# Fitting a helical minibinder to a DUF3368 domain

The starting design is a 65-residue helical minibinder that lays its first helix across its target, a DUF3368 domain-containing protein from the Terrabacteria group. Nothing here rests on measurement; every structure and outcome is a prediction.

Target sequence: MIIVSNTSPINYLILIGYIHLLPELFQQIIIPKTVYRELSDASAPSPVQNWIATPPDWLKIQPVNQPSDTILDLLDPGERAAIILAQEINADLLLLDDMKARRTATERGFAITGILGILDQAATMKLIDLPVAVQSLQNTSFWASDNLFQKLLDKHSYF

Starting design: MSELLERLWEIFSDLVRLKYRAAPATIATVDAAFERLFAFAAEHGYTVEDVEDPDAADENARRRR

Here is the predicted structure of the unmutated complex.
């Protein structure tokens, strides 16, 4: 299974202390060099910069060789790079949170998930305390509606 | 999809990106912008869920008929 990730799912999983879910659920993740640079950038949160300074063996970093196009140019650089890389290597799944990036990837025939889908799968496998994970995520800059968080919690527990 | 709903989704998408990159001092201002966007959407009959996923909103509206 070939899985390409954008910056956002990795950023938030690090911030909430659940980055270990990526090798547990997916075994190996591939990121474009652009995404690696975004995680390393001085503007990234300090825990994210510290983590990516010593990349684990399950995280593969690959260059993107094909050119962009006018639709992809509307996306942020990491998102654009992730979709181009997914096209180059015929990825089975993209990890994307941005709604415009998710729409574009879906239109190009890719399966996608994001941080909420990762937490959903981890909760189904009983790997996490979902209410704790959701509360941690709500303390970051990540945005989702209260209703979406509640639906996720409702799926995995009783009131 | 209505033209208004697509515009609301675009603004929403931009606010999500803005919040992701926001300095801590600006997060409250960005959150207030979300509140104003969704208040405007509600005035036009759109829920938060409609704005989050306009394609599902069109399908859900057809089912409600």
């Amino acid at each position: 299974m070939i899985i390409v990730s954008n910056t956002s799912p990795i950023n938030y999983l690090i911030l909430i202390g659940y980055i270990h879910l990526l090798p547990e659920l997916f075994q190996q993740i591939i990121i474009p060099k652009t995404v690696y640079r975004e995680l390393s950038d001085a503007s990234a949160p300090s825990p994210v910069q510290n983590w990516i300074a010593t990349p684990p063996d399950w995280l593969k970093i690959q260059p993107v060789n094909q050119p962009s196009d006018t639709i992809l140019d509307l996306l942020d650089p990491g998102e654009r790079a992730a979709i181009i890389l997914a096209q180059e290597i015929n990825a089975d799944l993209l990890l994307l949170d941005d709604m415009k990036a998710r729409r574009t990837a879906t239109e190009r025939g890719f399966a996608i998930t994001g941080i909420l889908g990762i937490l959903d799968q981890a909760a189904t496998m009983k790997l996490i305390d979902l209410p704790v994970a959701v509360q941690s995520l709500q303390n970051t800059s990540f945005w989702a509606s209260d209703n979406l968080f509640q639906k996720l919690l409702d799926k995995h527990s009783y009131f | 999809m209505s033209e208004l709903l697509e515009r609301l989704w675009e603004i929403f998408s931009d606010l999500v990106r803005l919040k992701y990159r926001a300095a801590p001092a600006t997060i409250a201002t960005v959150d207030a912008a979300f509140e104003r966007l969704f208040a405007f959407a509600a005035e036009h009959g759109y829920t938060v869920e409609d704005v989050e996923d306009p394609d599902a909103a069109d399908e859900n509206a057809r089912r409600r008929r």

Along the binder's helix 1, Trp9, Phe12 and Val16 cover a patch built around target Met99 and Trp143. Charged pairs flank it: binder Glu6 and Asp14 meet target Arg103 and Lys100, while binder Arg17 and Arg21 face the target's acidic Asp76, Glu79 and Asp98. Helix 2 brings Phe34 and Phe38 against target Trp143, and helix 3 extends Glu49 and Glu52 toward target Asn147 and Ser145.

Each design is made from the running best and compared with it. All replacements are in the binder.

## The face of helix 1 and its supports

The first design combines D14L, K19I and D55S. Asp14 forms a salt bridge with target Lys100, Lys19 rests against target Ser141 and Trp143, and Asp55 has no stable partner. With these in place, the binder is predicted to underperform the running best. No reliable binding arrangement emerges, and the lost charge pair is one plausible cause.

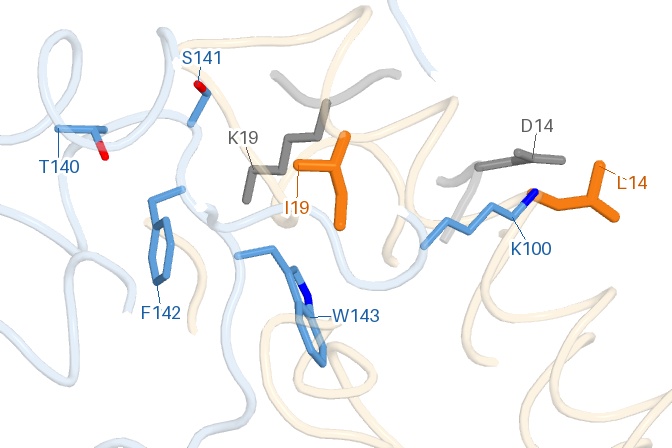
K19I and D14L, overlaid on the earlier pose near target Lys100, Ser141 and Trp143, with old side chains gray, new ones orange and target residues blue. Here and below, any dashes link polar atoms that lie close in one sampled model; the text goes by what most predictions agree on, which may be fewer bonds.

Next come S13A and Y20Q. Ser13 touches target Lys100, and Tyr20 lies against target Asn11 and Tyr12. The sequence containing both is predicted to bind more tightly and becomes the running best. Ala13 touches Met99 as well as Lys100, while Gln20 meets target Phe142 and Trp143 and hydrogen-bonds to the latter's backbone. Either the added nonpolar contact or the hydrogen bond could explain the gain.

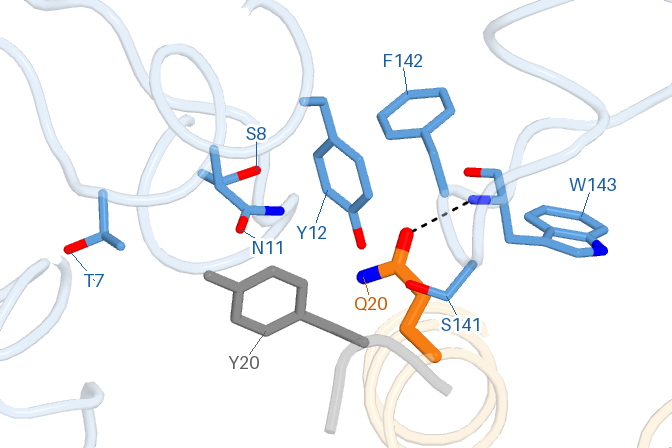
Y20Q among target Asn11, Tyr12, Phe142 and Trp143.

M1W changes a residue with no steady contact, and E49H changes one that hydrogen-bonds to target Asn147. Together they make predicted binding much weaker. The binder cannot be placed with confidence, perhaps because histidine lacks glutamate's reach and charge.

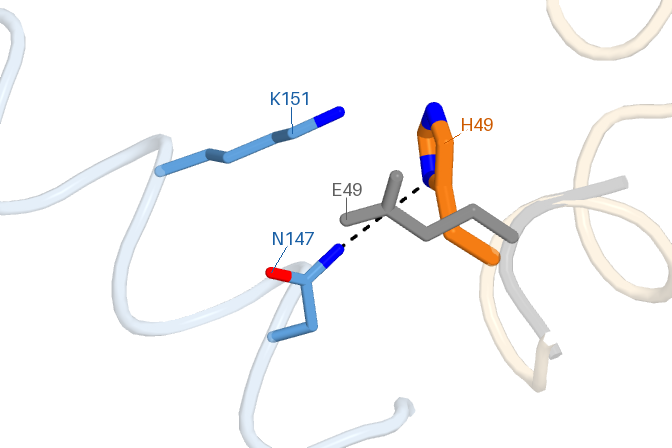
E49H beside target Asn147 and Lys151.

W9F, F34L and F40L shrink three aromatic side chains. Trp9 lies across target Met99, Lys100 and Arg103, Phe34 touches target Trp143, and Phe40 has no regular partner. In terms of predicted binding, this is a large step backward. Phe9 keeps the same neighbours, but Leu34 loses Trp143. Reduced burial of nonpolar surface probably outweighs a new salt bridge from binder Asp55 to Arg103.

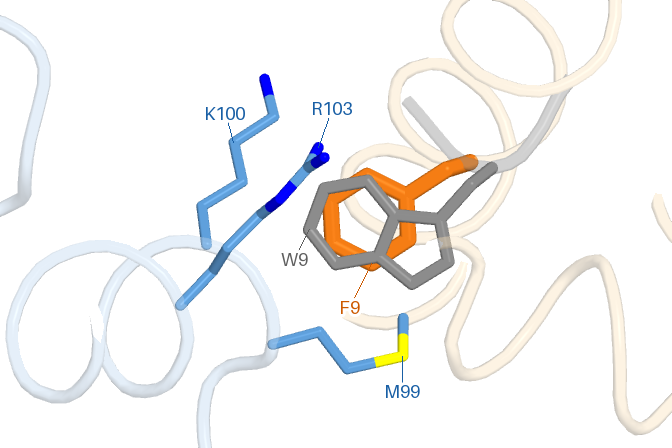
W9F against target Met99, Lys100 and Arg103.

## Around the target's Trp143 loop

Q20H replaces the glutamine bonded to the backbone of target Trp143, while A32E and D58F alter residues without lasting contacts. With all three in place, the binder is expected to fall far short of the running best. Its position becomes uncertain. A rigid ring may be unable to reproduce glutamine's hydrogen bond, though the other replacements could contribute.

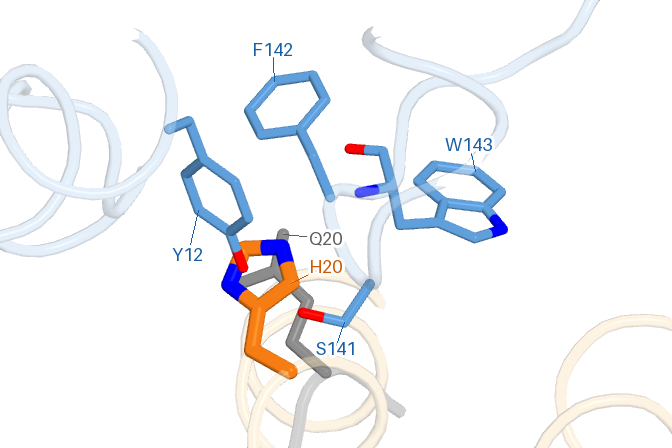
Q20H near target Tyr12, Phe142 and Trp143.

Another design changes the same glutamine through Q20D, alongside F12L and F34Y. Both phenylalanines touch target Trp143, and Phe12 also meets target Met99. This sequence binds more loosely in the prediction. Leu12 and Tyr34 retain those partners, but Asp20 leaves the loop to hydrogen-bond with target Tyr12. Binder Arg17 also loses a salt bridge it has acquired with target Asp76 and approaches the like charge of target Lys100. These polar changes are the likelier cost.

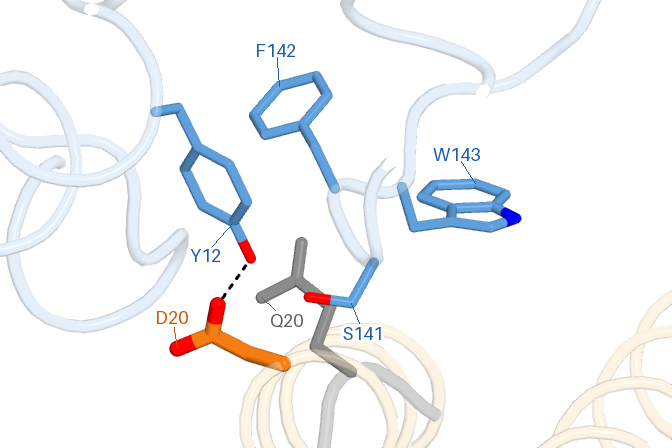
Q20D with target Tyr12, Ser141, Phe142 and Trp143.

## The Met99 patch and the polar rim

W9E, A13D and E49D each introduce an acidic residue. Trp9 and Ala13 cover target Met99 and Lys100, and Glu49 bonds to target Asn147. The replacements make computed binding far weaker, leaving no well-defined complex. Although the target has positive charges nearby, pressing carboxylates against methionine probably strips away their water with little compensation.

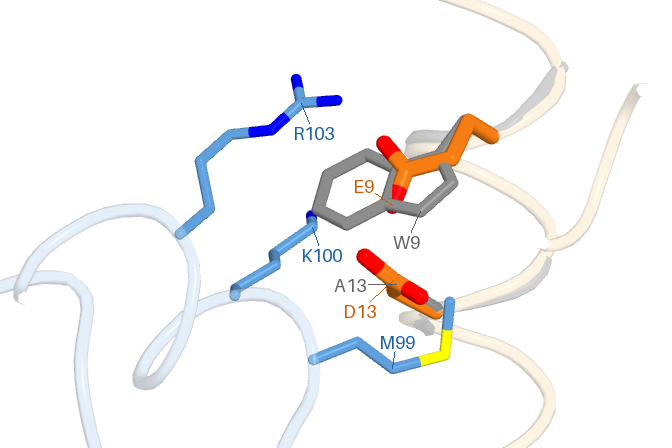
W9E and A13D, overlaid on the earlier pose by target Met99, Lys100 and Arg103.

W9D, R17Y and R21H alter both ends of the helix 1 contact. Trp9 covers the Met99 patch, Arg17 pairs with target Asp76, Glu79 and Asp98, and Arg21 shares Asp76. For predicted binding, the combination is a major setback. No dependable arrangement is found, plausibly because nonpolar cover and charge pairing disappear together.

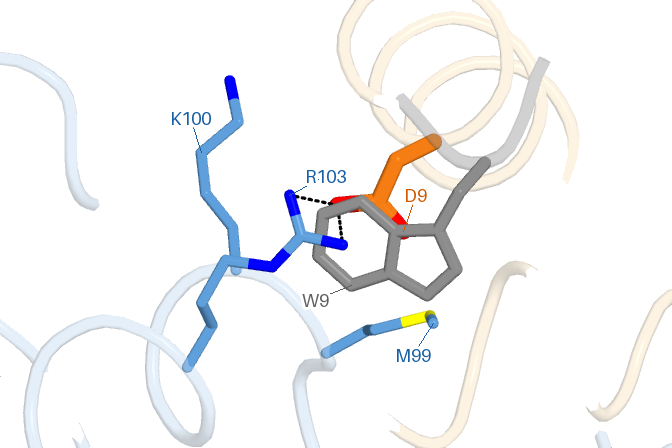
W9D facing target Met99, Lys100 and Arg103.

On helix 3, E49L and E52I replace the glutamates that hydrogen-bond to target Asn147 and Ser145, respectively. With these in place, the binder is predicted to underperform the running best by a wide margin. Its placement is unresolved. Neither new side chain can form a hydrogen bond, which suggests that this rim needs polar partners.

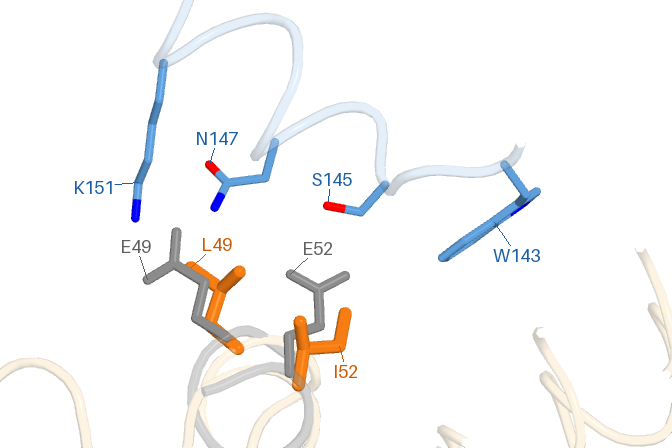
E52I and E49L, overlaid on the earlier pose near target Trp143, Ser145 and Asn147.

The next design carries E6D, E10K and E52S. Glu6 pairs with target Arg103, Glu10 leans on target Lys100, and Glu52 bonds to target Ser145. The sequence is expected to bind far more loosely, and no trustworthy structure results. The shorter side chains may miss their partners, while Lys10 may repel Lys100.

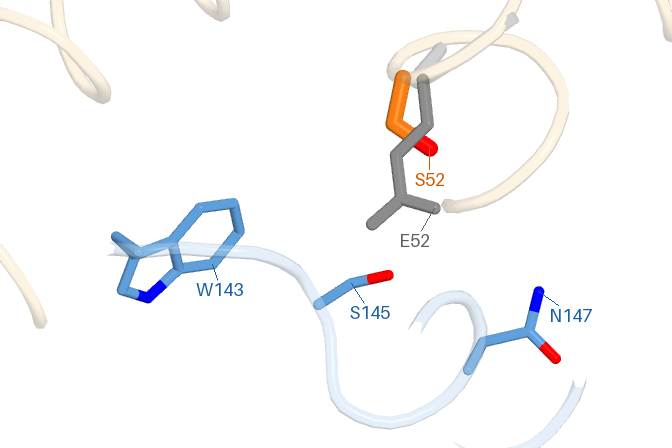
E52S, overlaid on the earlier pose beside target Trp143, Ser145 and Asn147.

D14Q, F34R and E49N change residues that contact target Lys100, Trp143 and Asn147, respectively. They make modelled binding much weaker, with no clear docking position. Removing a salt bridge and putting a charge into an aromatic cluster could both be costly, but their effects cannot be separated from that of Asn49.

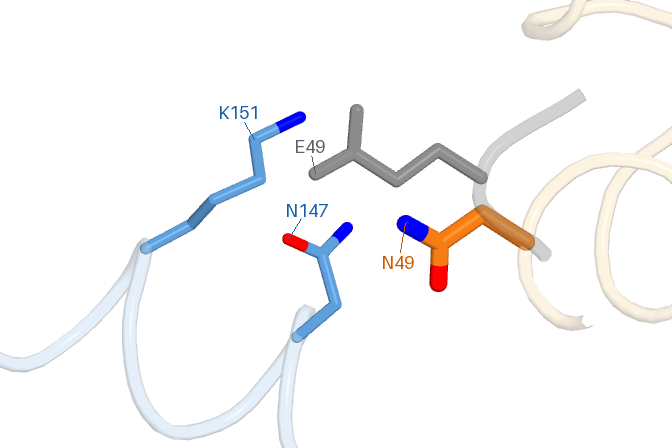
E49N next to target Asn147 and Lys151.

## The acidic cluster and the binder's tail

F12L now appears with R17K and E59G. Phe12 touches target Met99 and Trp143, Arg17 engages the target's acidic cluster, and Glu59 has no steady partner. In terms of predicted binding, this is a large improvement, and all three replacements are carried forward.

Leu12 keeps its neighbours. Lys17 preserves the salt bridges and also lies against target Asp98, while binder Glu52 gains contact with Trp143 and a hydrogen bond to the backbone of target Ser145. Smaller side chains of similar chemistry may let the helices settle more closely. No single replacement can take the credit, and F12L has also appeared in a design predicted to be weaker.

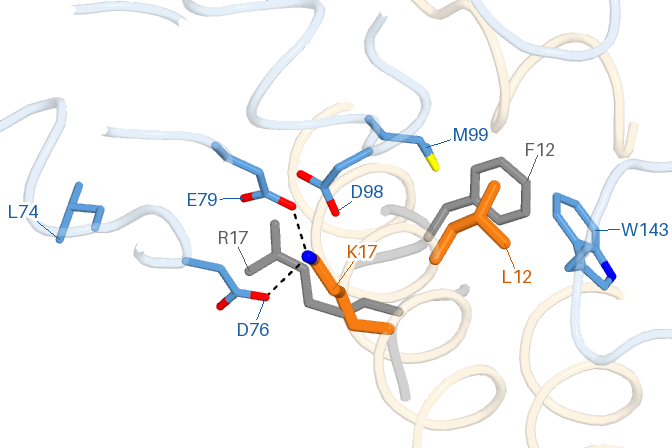
R17K and F12L with target Asp76, Glu79, Asp98, Met99 and Trp143.

Q20H and N60Y are applied to this new running best, where Gln20 only grazes target Tyr12 and Ser141 and Asn60 has no fixed contact. With the pair in place, the binder is computed to do far worse. It shifts on the target, His20 hydrogen-bonds to Tyr12, and Tyr60 brushes target Gln121. As with Asp20, a bond to Tyr12 accompanies a loss, though the contacts do not show why.

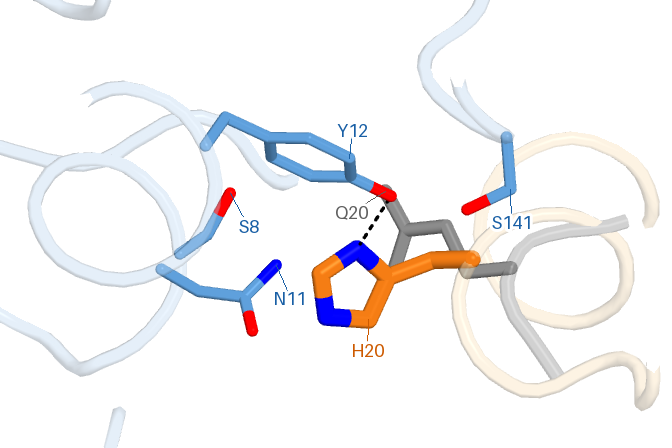
Q20H among target Ser8, Asn11, Tyr12 and Ser141.

N60Y is then paired with L8I; neither original residue consistently touches the target. This sequence is predicted to bind about as tightly as the running best, which is retained. In a shifted pose, Tyr60 meets target Met1, Leu93 and Ala111, while binder Glu52 gives up Trp143 and the Ser145 backbone and bonds to target Asn147. Gains and losses may cancel. The comparison also points to His20 as the previous design's likelier liability.

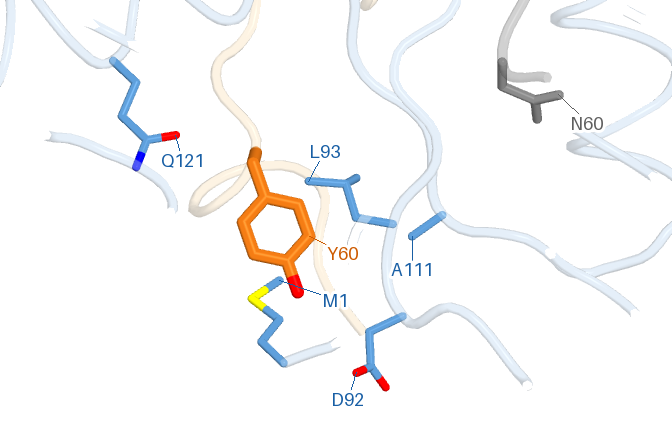
N60Y near target Met1, Leu93, Ala111 and Gln121, with the old binder overlaid on the new pose.

W9K and K17E replace the tryptophan spanning target Met99, Lys100 and Arg103 and the lysine facing the acidic cluster. They make predicted binding far weaker. The binder moves, Lys9 retains only Met99, and Glu17 sits close to target Asp76 and Asp98. Repulsion between like charges and lost nonpolar cover are the probable causes.

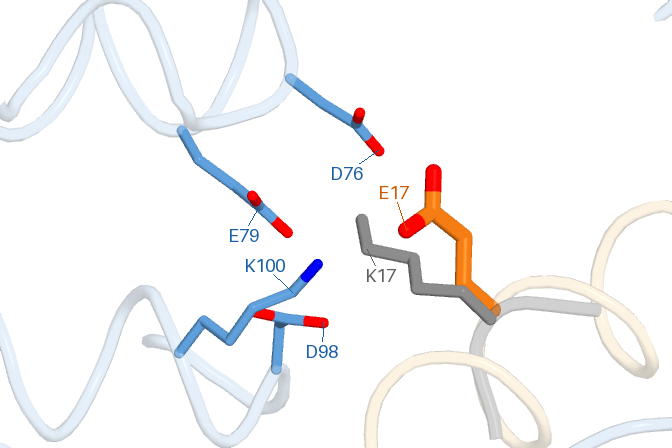
K17E facing target Asp76, Glu79, Asp98 and Lys100.

## Positions outside the contact face

D50P and N60Y both change residues without stable target partners. For modelled binding, they are a long step backward. The binder repositions, with Pro50 against target Met99, Trp143 and Leu148, and Tyr60 on a patch around target Leu116 and Leu152. Binder Glu52 loses its hold on Trp143 and Ser145, possibly because proline distorts helix 3.

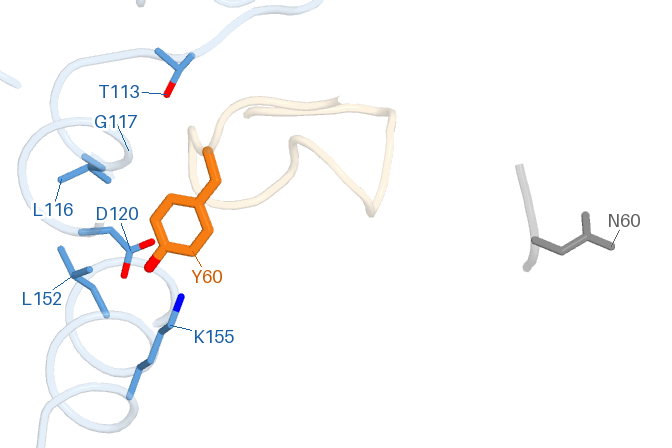
N60Y by target Leu116, Gly117, Asp120 and Leu152, with the old binder overlaid on the new pose.

I27F and D58F likewise replace residues that make no steady contact. With these in place, the binder is expected to trail the running best badly. Phe27 finds no partner, while Phe58 reaches the target's Leu116 patch in a shifted pose. Binder Leu12 and Phe38 come away from target Trp143, and Leu12 also leaves Met99. The peripheral contact seems to come at the expense of the central ones.

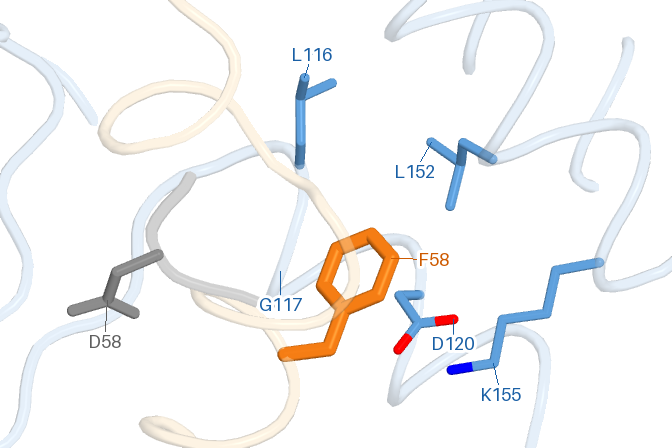
D58F by target Leu116, Gly117, Asp120 and Leu152, with the old binder overlaid on the new pose.

## The interface as a whole

The best design overall carries F12L, S13A, R17K, Y20Q and E59G. It is predicted to bind far better than the start, and its interface is modelled with confidence.

Final design: MSELLERLWEILADLVKLKQRAAPATIATVDAAFERLFAFAAEHGYTVEDVEDPDAADGNARRRR

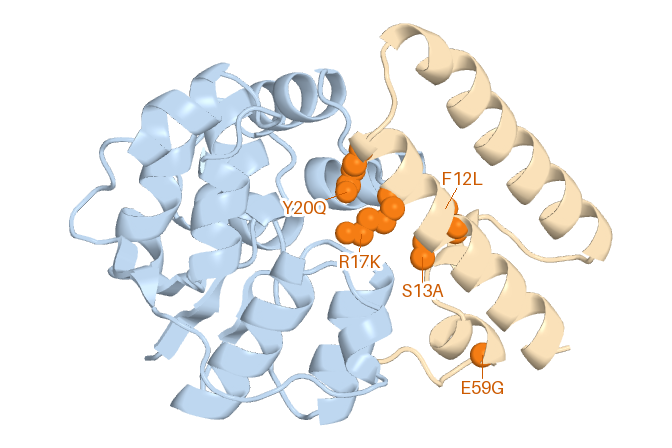
The final complex, with the target pale blue, the binder pale orange and side chains that differ from the start as orange spheres.

The predictions favor a nonpolar centre over target Met99 and Trp143: a large aromatic at binder position 9, leucine at 12, a small alanine at 13, valine at 16, and phenylalanines at 34 and 38. Around it they favor complementary charges, with binder Glu6 and Asp14 opposite target Arg103 and Lys100, and binder Lys17 and Arg21 opposite the acidic cluster. Glutamates at 49 and 52 supply hydrogen bonds to target Asn147 and Ser145. Glutamine is the preferred residue among those tried at 20, although its final contact is slight.

Because replacements come in groups, these preferences are inferences. The predictions disfavor charges in the nonpolar centre, an acid at 17, histidine or aspartate at 20, shorter or nonpolar side chains at 49 and 52, and proline in helix 3. Designs that add aromatics to the tail reach new target surface without a predicted gain, so preserving the central contacts appears to matter more than enlarging the interface.